# Mutating a minibinder against a Bacteroidota VOC family protein

A tyrosine stands out on the strands of this target, a VOC family protein from Bacteroidota, amid hydrophobic side chains and near an acidic loop. The starting binder is a 63-residue, three-helix miniprotein.

Target sequence: MGAPASFNPHSKNKDHIGWFEIPVYDLGRAVQFYGTIRNMRMEIVENGDFAMAYFPTRGGVGGALVQGPGCHPSATGVLIYLNADNEMDDILARVEMAGGRVIMPKTLIGEEAGSFALFIDSEGNRLALHEAPPTPAQPSGPARKAAPKKSTVRKGSAPRKKTARRTR

Starting binder: QERKPLTRSQFRKLAKVIEKIYELLDPGGQIKDPEEVKKTPAFKKHMKKLRDLDKEFKAARAQ

Co-folded model of the target and the binder:
């Protein structure tokens, strides 16, 4: 039995988070930490008793580091899984030199689940990293009745490629 | 490199187990050495659960 039209079991919003904030005791220290581990620059804005540093984004969910009354870092509580696709090794190599602590190193779960790691940032917040697995080139199991995989769009390389007749 | 994102259901299942691993590390108190935690039966049980979930995800993909 389907839900009535006025009941929608799926959110109309793609993401349940519209904005995230990480509390910090020292914004300068935290900007140095996050900027170093992700090799990024953060824009700082001050307003009265609060100061914020924005995570750069190319779309998607944005967020900030926030210093001010009521901002209390914690190693317990909300756990944010930062996306570390193609970056996990680089991030983890920088965490301790930047002033944090790796508490679980890059740990491979498997070919479907990818890898995770856990760290404490310069302010004492707990964070997780997740790196998704690479897209498989081909299933390896006994796929006897599996339909031939529809060729991916990357097949266009066969003919034009090599018109390399840039020498002429 | 291209990466295959986890589904929401897959991520939810992994997150439940990773939270238990975080609990073993005791981040609210004295953070334990991960090399010592890795030797504990509780950690090994949680890692086995993660590997079993990975196998479950692989089997579901093959269908």
């Amino acid at each position: 039995m389907g839900a009535p039209a006025s009941f929608n079991p799926h959110s109309k919003n793609k993401d349940h988070i519209g904005w995230f904030e990480i509390p910090v005791y020292d914004l300068g220290r935290a900007v140095q930490f996050y900027g170093t581990i992700r090799n990024m620059r953060m824009e700082i804005v001050e307003n009265g008793d609060f100061a914020m540093a924005y995570f750069p984004t190319r779309g998607g969910v944005g967020g900030a580091l926030v210093q001010g009354p009521g901002c209390h870092p914690s190693a317990t509580g909300v756990l944010i899984y930062l996306n570390a696709d193609n970056e996990m090794d680089d991030i983890l190599a920088r965490v301790e030199m930047a002033g944090g602590r790796v508490i679980m190193p890059k740990t491979l779960i498997g070919e479907e689940a990818g890898s995770f790691a856990l760290f404490i940032d310069s302010e004492g917040n707990r964070l997780a990293l997740h790196e998704a697995p690479p897209t498989p080139a081909q299933p390896s199991g006994p796929a006897r009745k599996a339909a031939p995989k529809k060729s991916t769009v990357r097949k266009g390389s066969a003919p034009r490629k090599k018109t390399a007749r840039r020498t002429r | 490199q291209e990466r295959k994102p986890l589904t929401r259901s897959q991520f939810r299942k992994l997150a439940k187990v990773i939270e238990k691993i975080y609990e073993l590390l005791d981040p609210g108190g004295q953070i334990k050495d991960p090399e010592e935690v890795k030797k504990t039966p509780a950690f090994k049980k949680h890692m086995k659960k993660l590997r079993d979930l990975d196998k479950e995800f692989k089997a579901a993909r093959a269908q």

Every structure and outcome here is predicted by computation, not measured at the bench. Each variant is compared with its parent, the best design so far. Mutations are always in the binder, and residues numbered above 63 belong to the target.

## L50M and R61Y

In helix 3, L50 rests on target I109 and F116, while R61 forms a salt bridge with target E112. Computed binding goes down, and the variant cannot be placed reliably. Losing the charge pair or leucine's branched shape could be responsible.

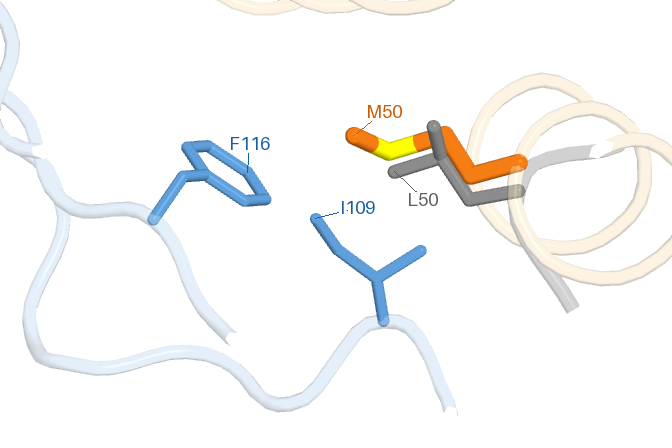
L50M beside target I109 and F116, with the old side chain gray, the new one orange and target residues blue. Only one of the repeated predictions is pictured each time, with dashes for its possible hydrogen bonds; the discussion ignores those that don't recur across predictions.

## Q1G and A60E

The N-terminal Q1 touches target P134 and hydrogen-bonds to N86 through its backbone; A60, in helix 3, has no lasting contact. The pair lowers computed binding and leaves the pose uncertain. One possibility is that the added glutamate is unwelcome near the target's acidic loop.

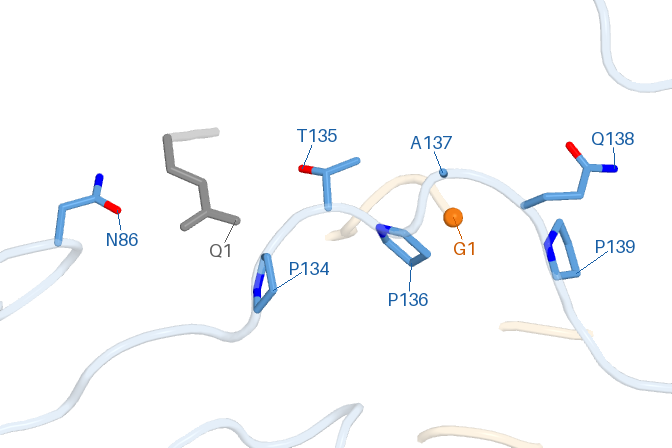
Q1G, laid onto the parent's pose, with target N86 and P134 through P139.

## Q1G and K49Q

Q1G returns, now with a mutation at K49, a helix 3 residue with no steady partner. Computed binding is essentially unchanged, so the parent stays. G1 loses P134 but keeps the backbone bond to N86, which needs no side chain. This casts suspicion on A60E in the previous variant.

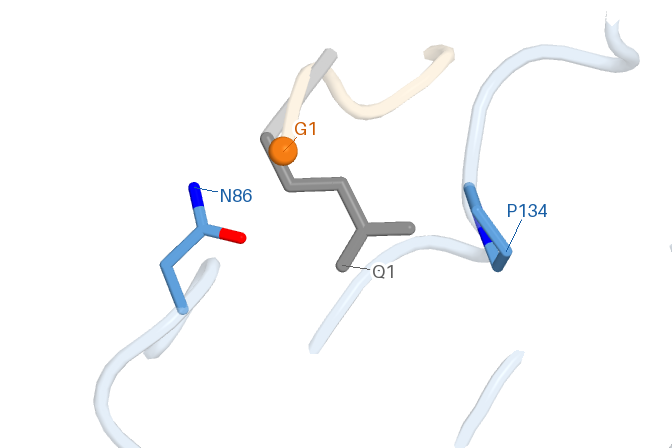
Q1G with target N86 and P134.

## K4T and F57A

K4 pairs its backbone with that of target P133, and F57 in helix 3 lies against E112 and A113. Here computed binding falls, with no dependable pose. Removing the aromatic ring plausibly costs packing, though threonine could also disturb the N-terminal loop.

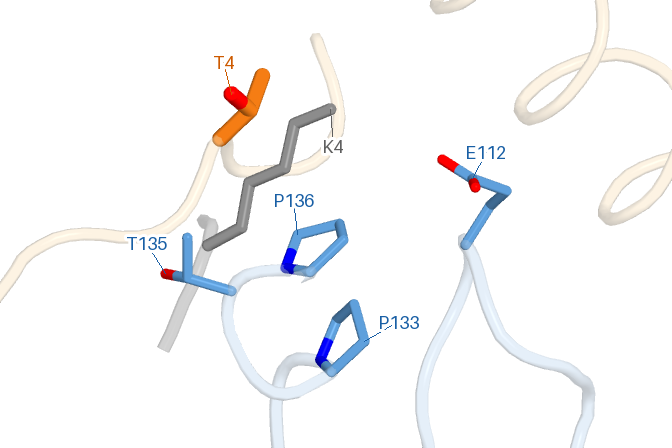
K4T, superposed on the parent's pose, with target E112, P133, T135 and P136.

## D26A and K49Q

Neither D26, in the loop after helix 1, nor K49 touches the target consistently. Computed binding goes up sharply, and this variant becomes the parent.

The new side chains make no steady contacts either, but binder Y22 changes partners. It gives up target L79 and its hydrogen bonds to the F119 and L127 backbones, and bonds to the backbone of A75 instead. K49Q appeared earlier in a neutral pair, which hints at an indirect effect of D26A, but neither mutation is tested alone.

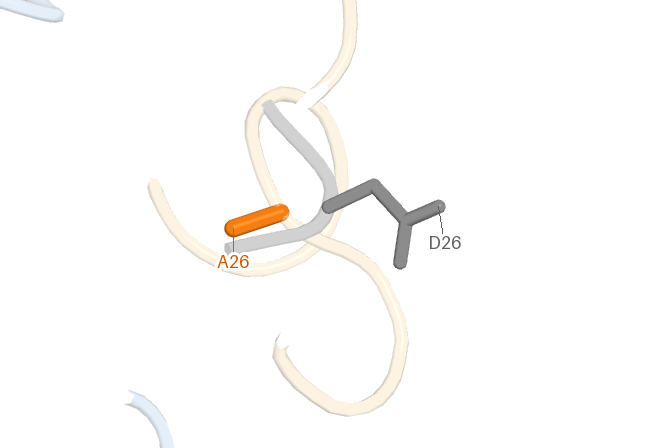
D26A, with no target residue close enough to draw.

## I31Q and K58H

Loop residue I31 sits against target R101, I103 and I120; K58 in helix 3 forms a salt bridge with E111. The result is a large drop in computed binding. Q31 hydrogen-bonds to R101 but loses I120, H58 bonds to E112 without the salt bridge, and Q1 and E2 lose contacts. The new hydrogen bonds apparently cannot replace hydrophobic packing and charge pairing.

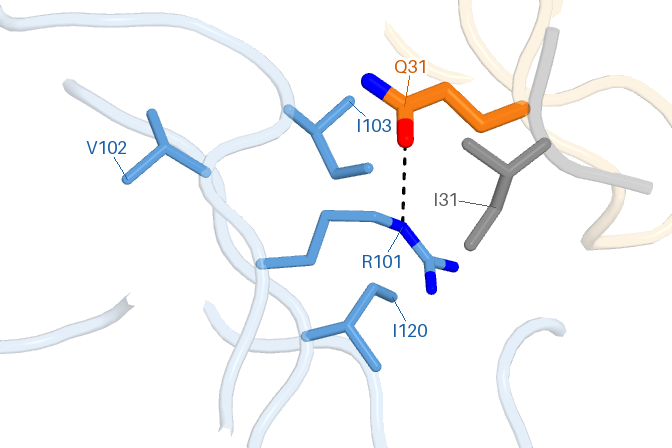
I31Q with target R101, V102, I103 and I120.

## K38Y and R51A

K38 in helix 2 grazes target P105, and R51 in helix 3 just reaches I109. Computed binding holds level, and neither mutation is kept. Y38 hydrogen-bonds to the I103 backbone, while A51 still brushes I109. A bond at the rim may gain little over one to water.

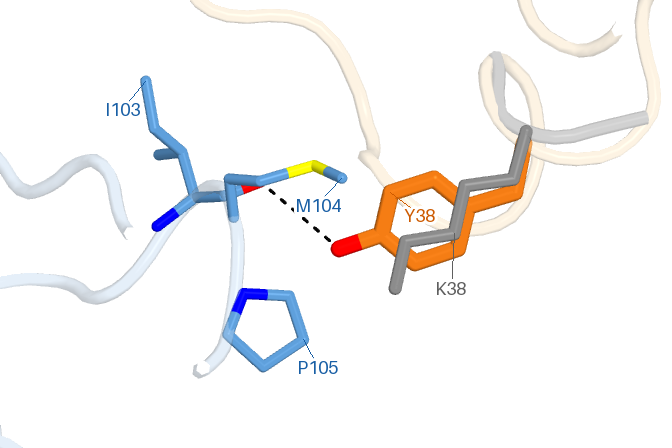
K38Y with target I103, M104 and P105.

## F11N and Y22A

Both rings project from helix 1. F11 meets the target's tyrosine, Y81, and H130; Y22 lies on I103, L118 and R126 while bonding to A75. Computed binding falls steeply, and no reliable pose emerges. Lost aromatic packing is the likely cause, though the share of each ring is unknown.

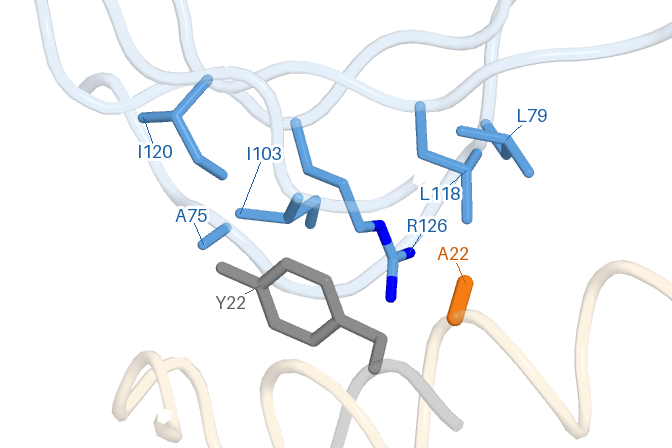
Y22A with target A75, L79, I103, L118, I120 and R126.

## I31P and P34L

I31 covers target R101, I103 and I120, whereas P34 in helix 2 only skims R101 and I103. Computed binding rises, and both mutations pass into the new parent.

P31 keeps isoleucine's partners, L34 reaches target P105, and I103 gains binder L25 while losing Y22. Proline may stiffen the loop while keeping it nonpolar, and leucine may extend the hydrophobic contact. Either could supply the gain.

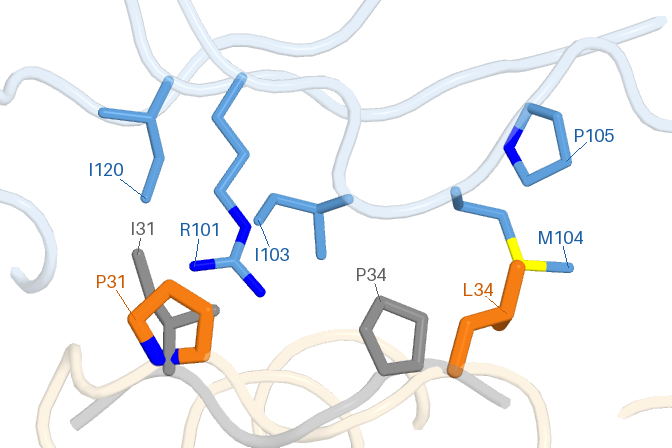
I31P and P34L with target R101, I103, M104, P105 and I120.

## Q10E and Y22F

Q10 in helix 1 has no regular partner, while Y22 bonds to the target's A75 backbone and rests on L118 and R126. With these mutations, computed binding goes down. F22 preserves the packing but not the hydrogen bond, and Q1 and E2 lose contacts. The missing hydroxyl is a reasonable explanation, although the new charge may contribute.

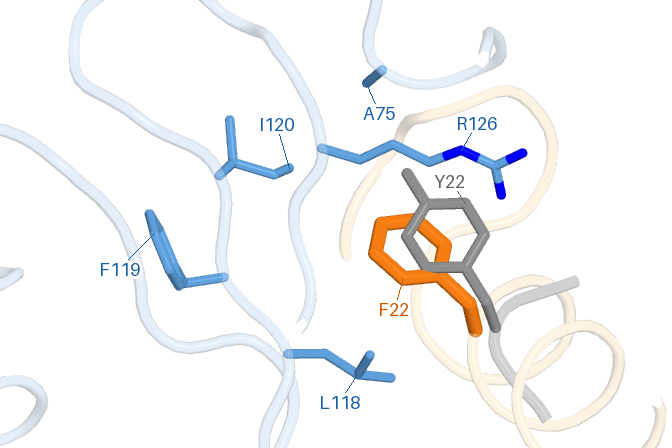
Y22F with target A75, L118, F119, I120 and R126.

## Y22F and P31F

Y22F now accompanies a mutation of P31, which contacts target R101, I103 and I120. Again computed binding declines. F31 keeps those partners and adds A75, but F22 lacks the bond to it. Two losses sharing Y22F suggest that the hydroxyl matters, without isolating it.

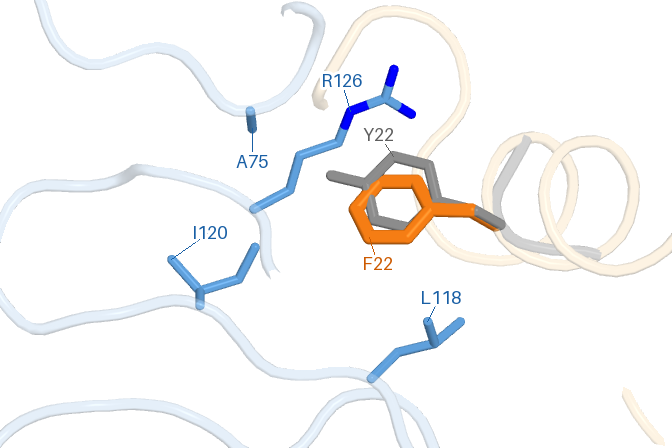
Y22F with target A75, L118, I120 and R126.

## E2P and L25V

E2 makes a backbone hydrogen bond with target T135, and L25 in helix 1 leans on I103 and M104. Computed binding drops. Both new residues keep these contacts, so the cause is unclear. The shorter valine may force repacking, since target M104 gains binder I21 and L34 while losing M47.

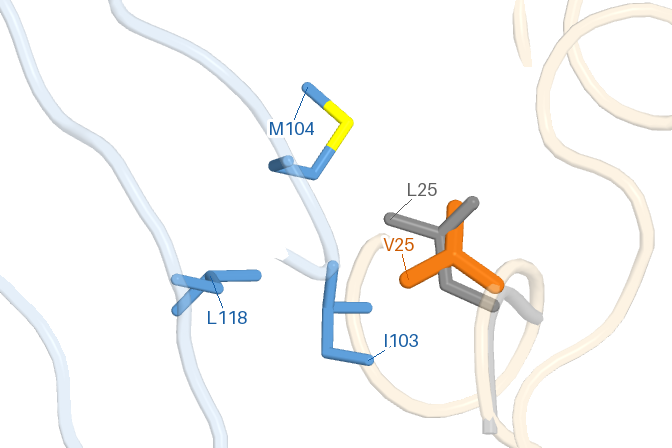
L25V with target I103, M104 and L118.

## K4E and K58W

K4 bonds to the backbone of target P133, and K58 pairs with E111. Computed binding goes down a long way. E4 has no steady contact, W58 merely lies against E112, and the N-terminus rearranges, with R3 engaging the acidic loop. Removing two lysines and adding a glutamate probably suits this negative surface poorly.

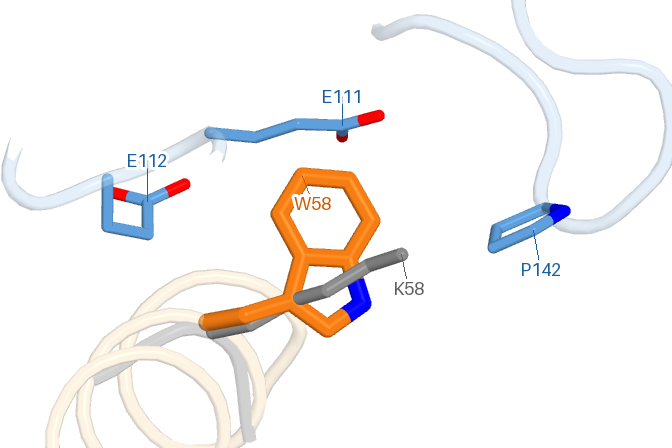
K58W with target E111, E112 and P142, the parent laid onto the new pose.

## Q1L and A15F

Q1 contacts target N86 and P134, and the small A15 in helix 1 sits against Y81. A marked fall in computed binding follows. F15 still meets Y81, but L1 only grazes T135, and R3 loses D85 and its bond to N86. The bulky ring may displace the helix, or leucine may misdirect the terminus.

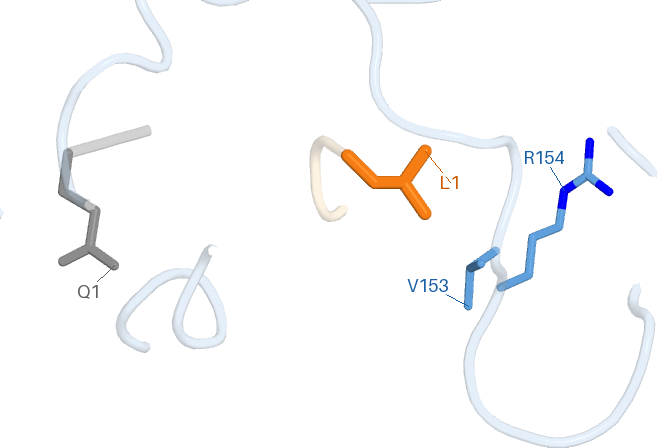
Q1L with target V153 and R154, the parent laid onto the new pose.

## E2P and R12G

E2 pairs with the backbone of target T135; R12 in helix 1 makes no lasting contact. Computed binding stays about the same, and the parent is retained. P2 lets go of T135 and Q1 loses its contacts, suggesting that the very tip is dispensable. This also makes L25V the likelier cause of the earlier loss with E2P.

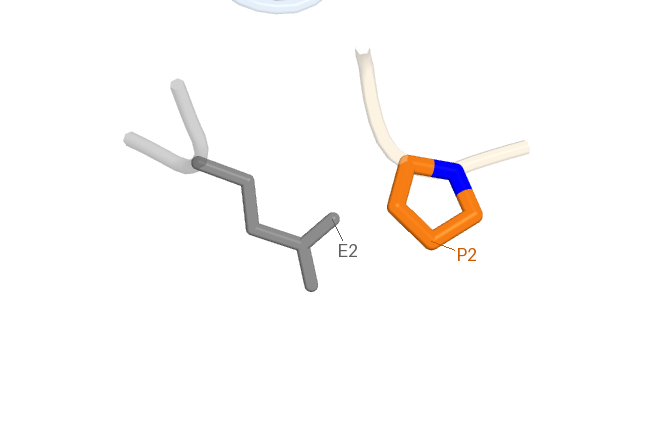
E2P, the parent laid onto the new pose, with no target residue near enough to draw.

## R3I and L6I

In the N-terminal loop, R3 forms a salt bridge with target E131 and hydrogen-bonds to N86 and the A132 backbone. L6 nestles against A113 and H130. Computed binding plunges, and both isoleucines make only glancing contact. Isoleucine cannot reproduce arginine's polar bonds, and its branching near the backbone may fit position 6 poorly.

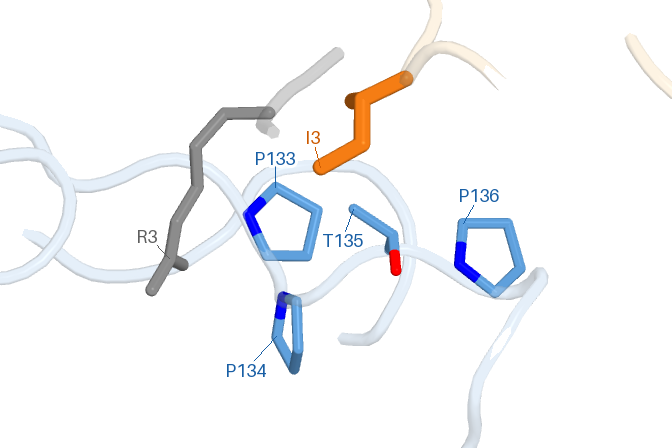
R3I with target P133 through P136, the parent laid onto the new pose.

## L14F and Y22D

L14 in helix 1 touches target I109 and A113, while Y22 spans A75, L118 and R126. Computed binding goes down heavily, leaving no trustworthy pose. Aspartate probably lacks the reach and packing surface of tyrosine, and phenylalanine may crowd position 14.

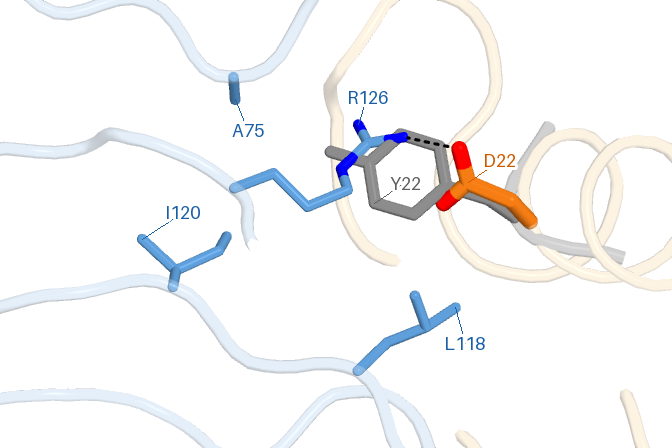
Y22D with target A75, L118, I120 and R126.

## The final design

The best design carries D26A, I31P, P34L and K49Q. Its computed binding is far above that of the starting binder, and its interface is predicted with confidence.

Final binder: QERKPLTRSQFRKLAKVIEKIYELLAPGGQPKDLEEVKKTPAFKKHMKQLRDLDKEFKAARAQ

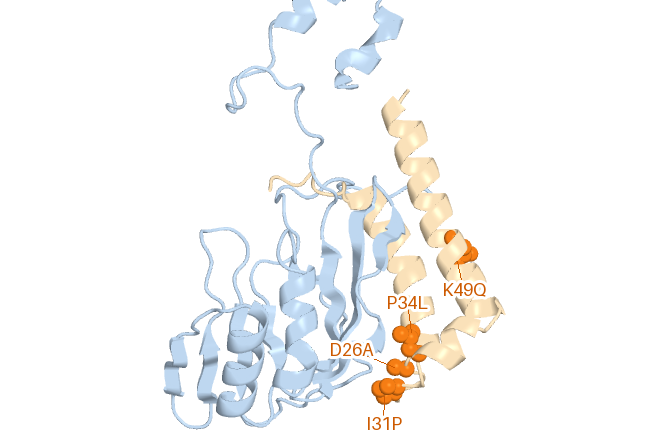
The final complex, with the target pale blue, the binder pale orange and side chains that differ from the start as orange spheres.

## What this target wants

Across the target's strands, the predictions favor a hydrophobic face. Binder F11, a small A15 and I18 meet Y81; L14 and L50 meet I109; and L25, F43 and M47 cover M104. At position 22 they favor tyrosine, whose ring packs while its hydroxyl can reach the target backbone. Proline at 31 with leucine at 34 suits the patch around I103 and P105, and the uncharged pair A26 and Q49 is favored despite making no steady contact.

Around that face, the predictions favor positive side chains opposite target glutamates: R3 at E131, K58 at E111 and R61 at E112. Binder D54 hydrogen-bonds to the acidic loop's backbone, though no variant tests it.

Since the mutations come in pairs, single-position preferences remain inferences. The predictions argue against stripping aromatic rings, giving up those salt bridges, shortening L25, making position 31 polar, or adding bulk at 14 and 15.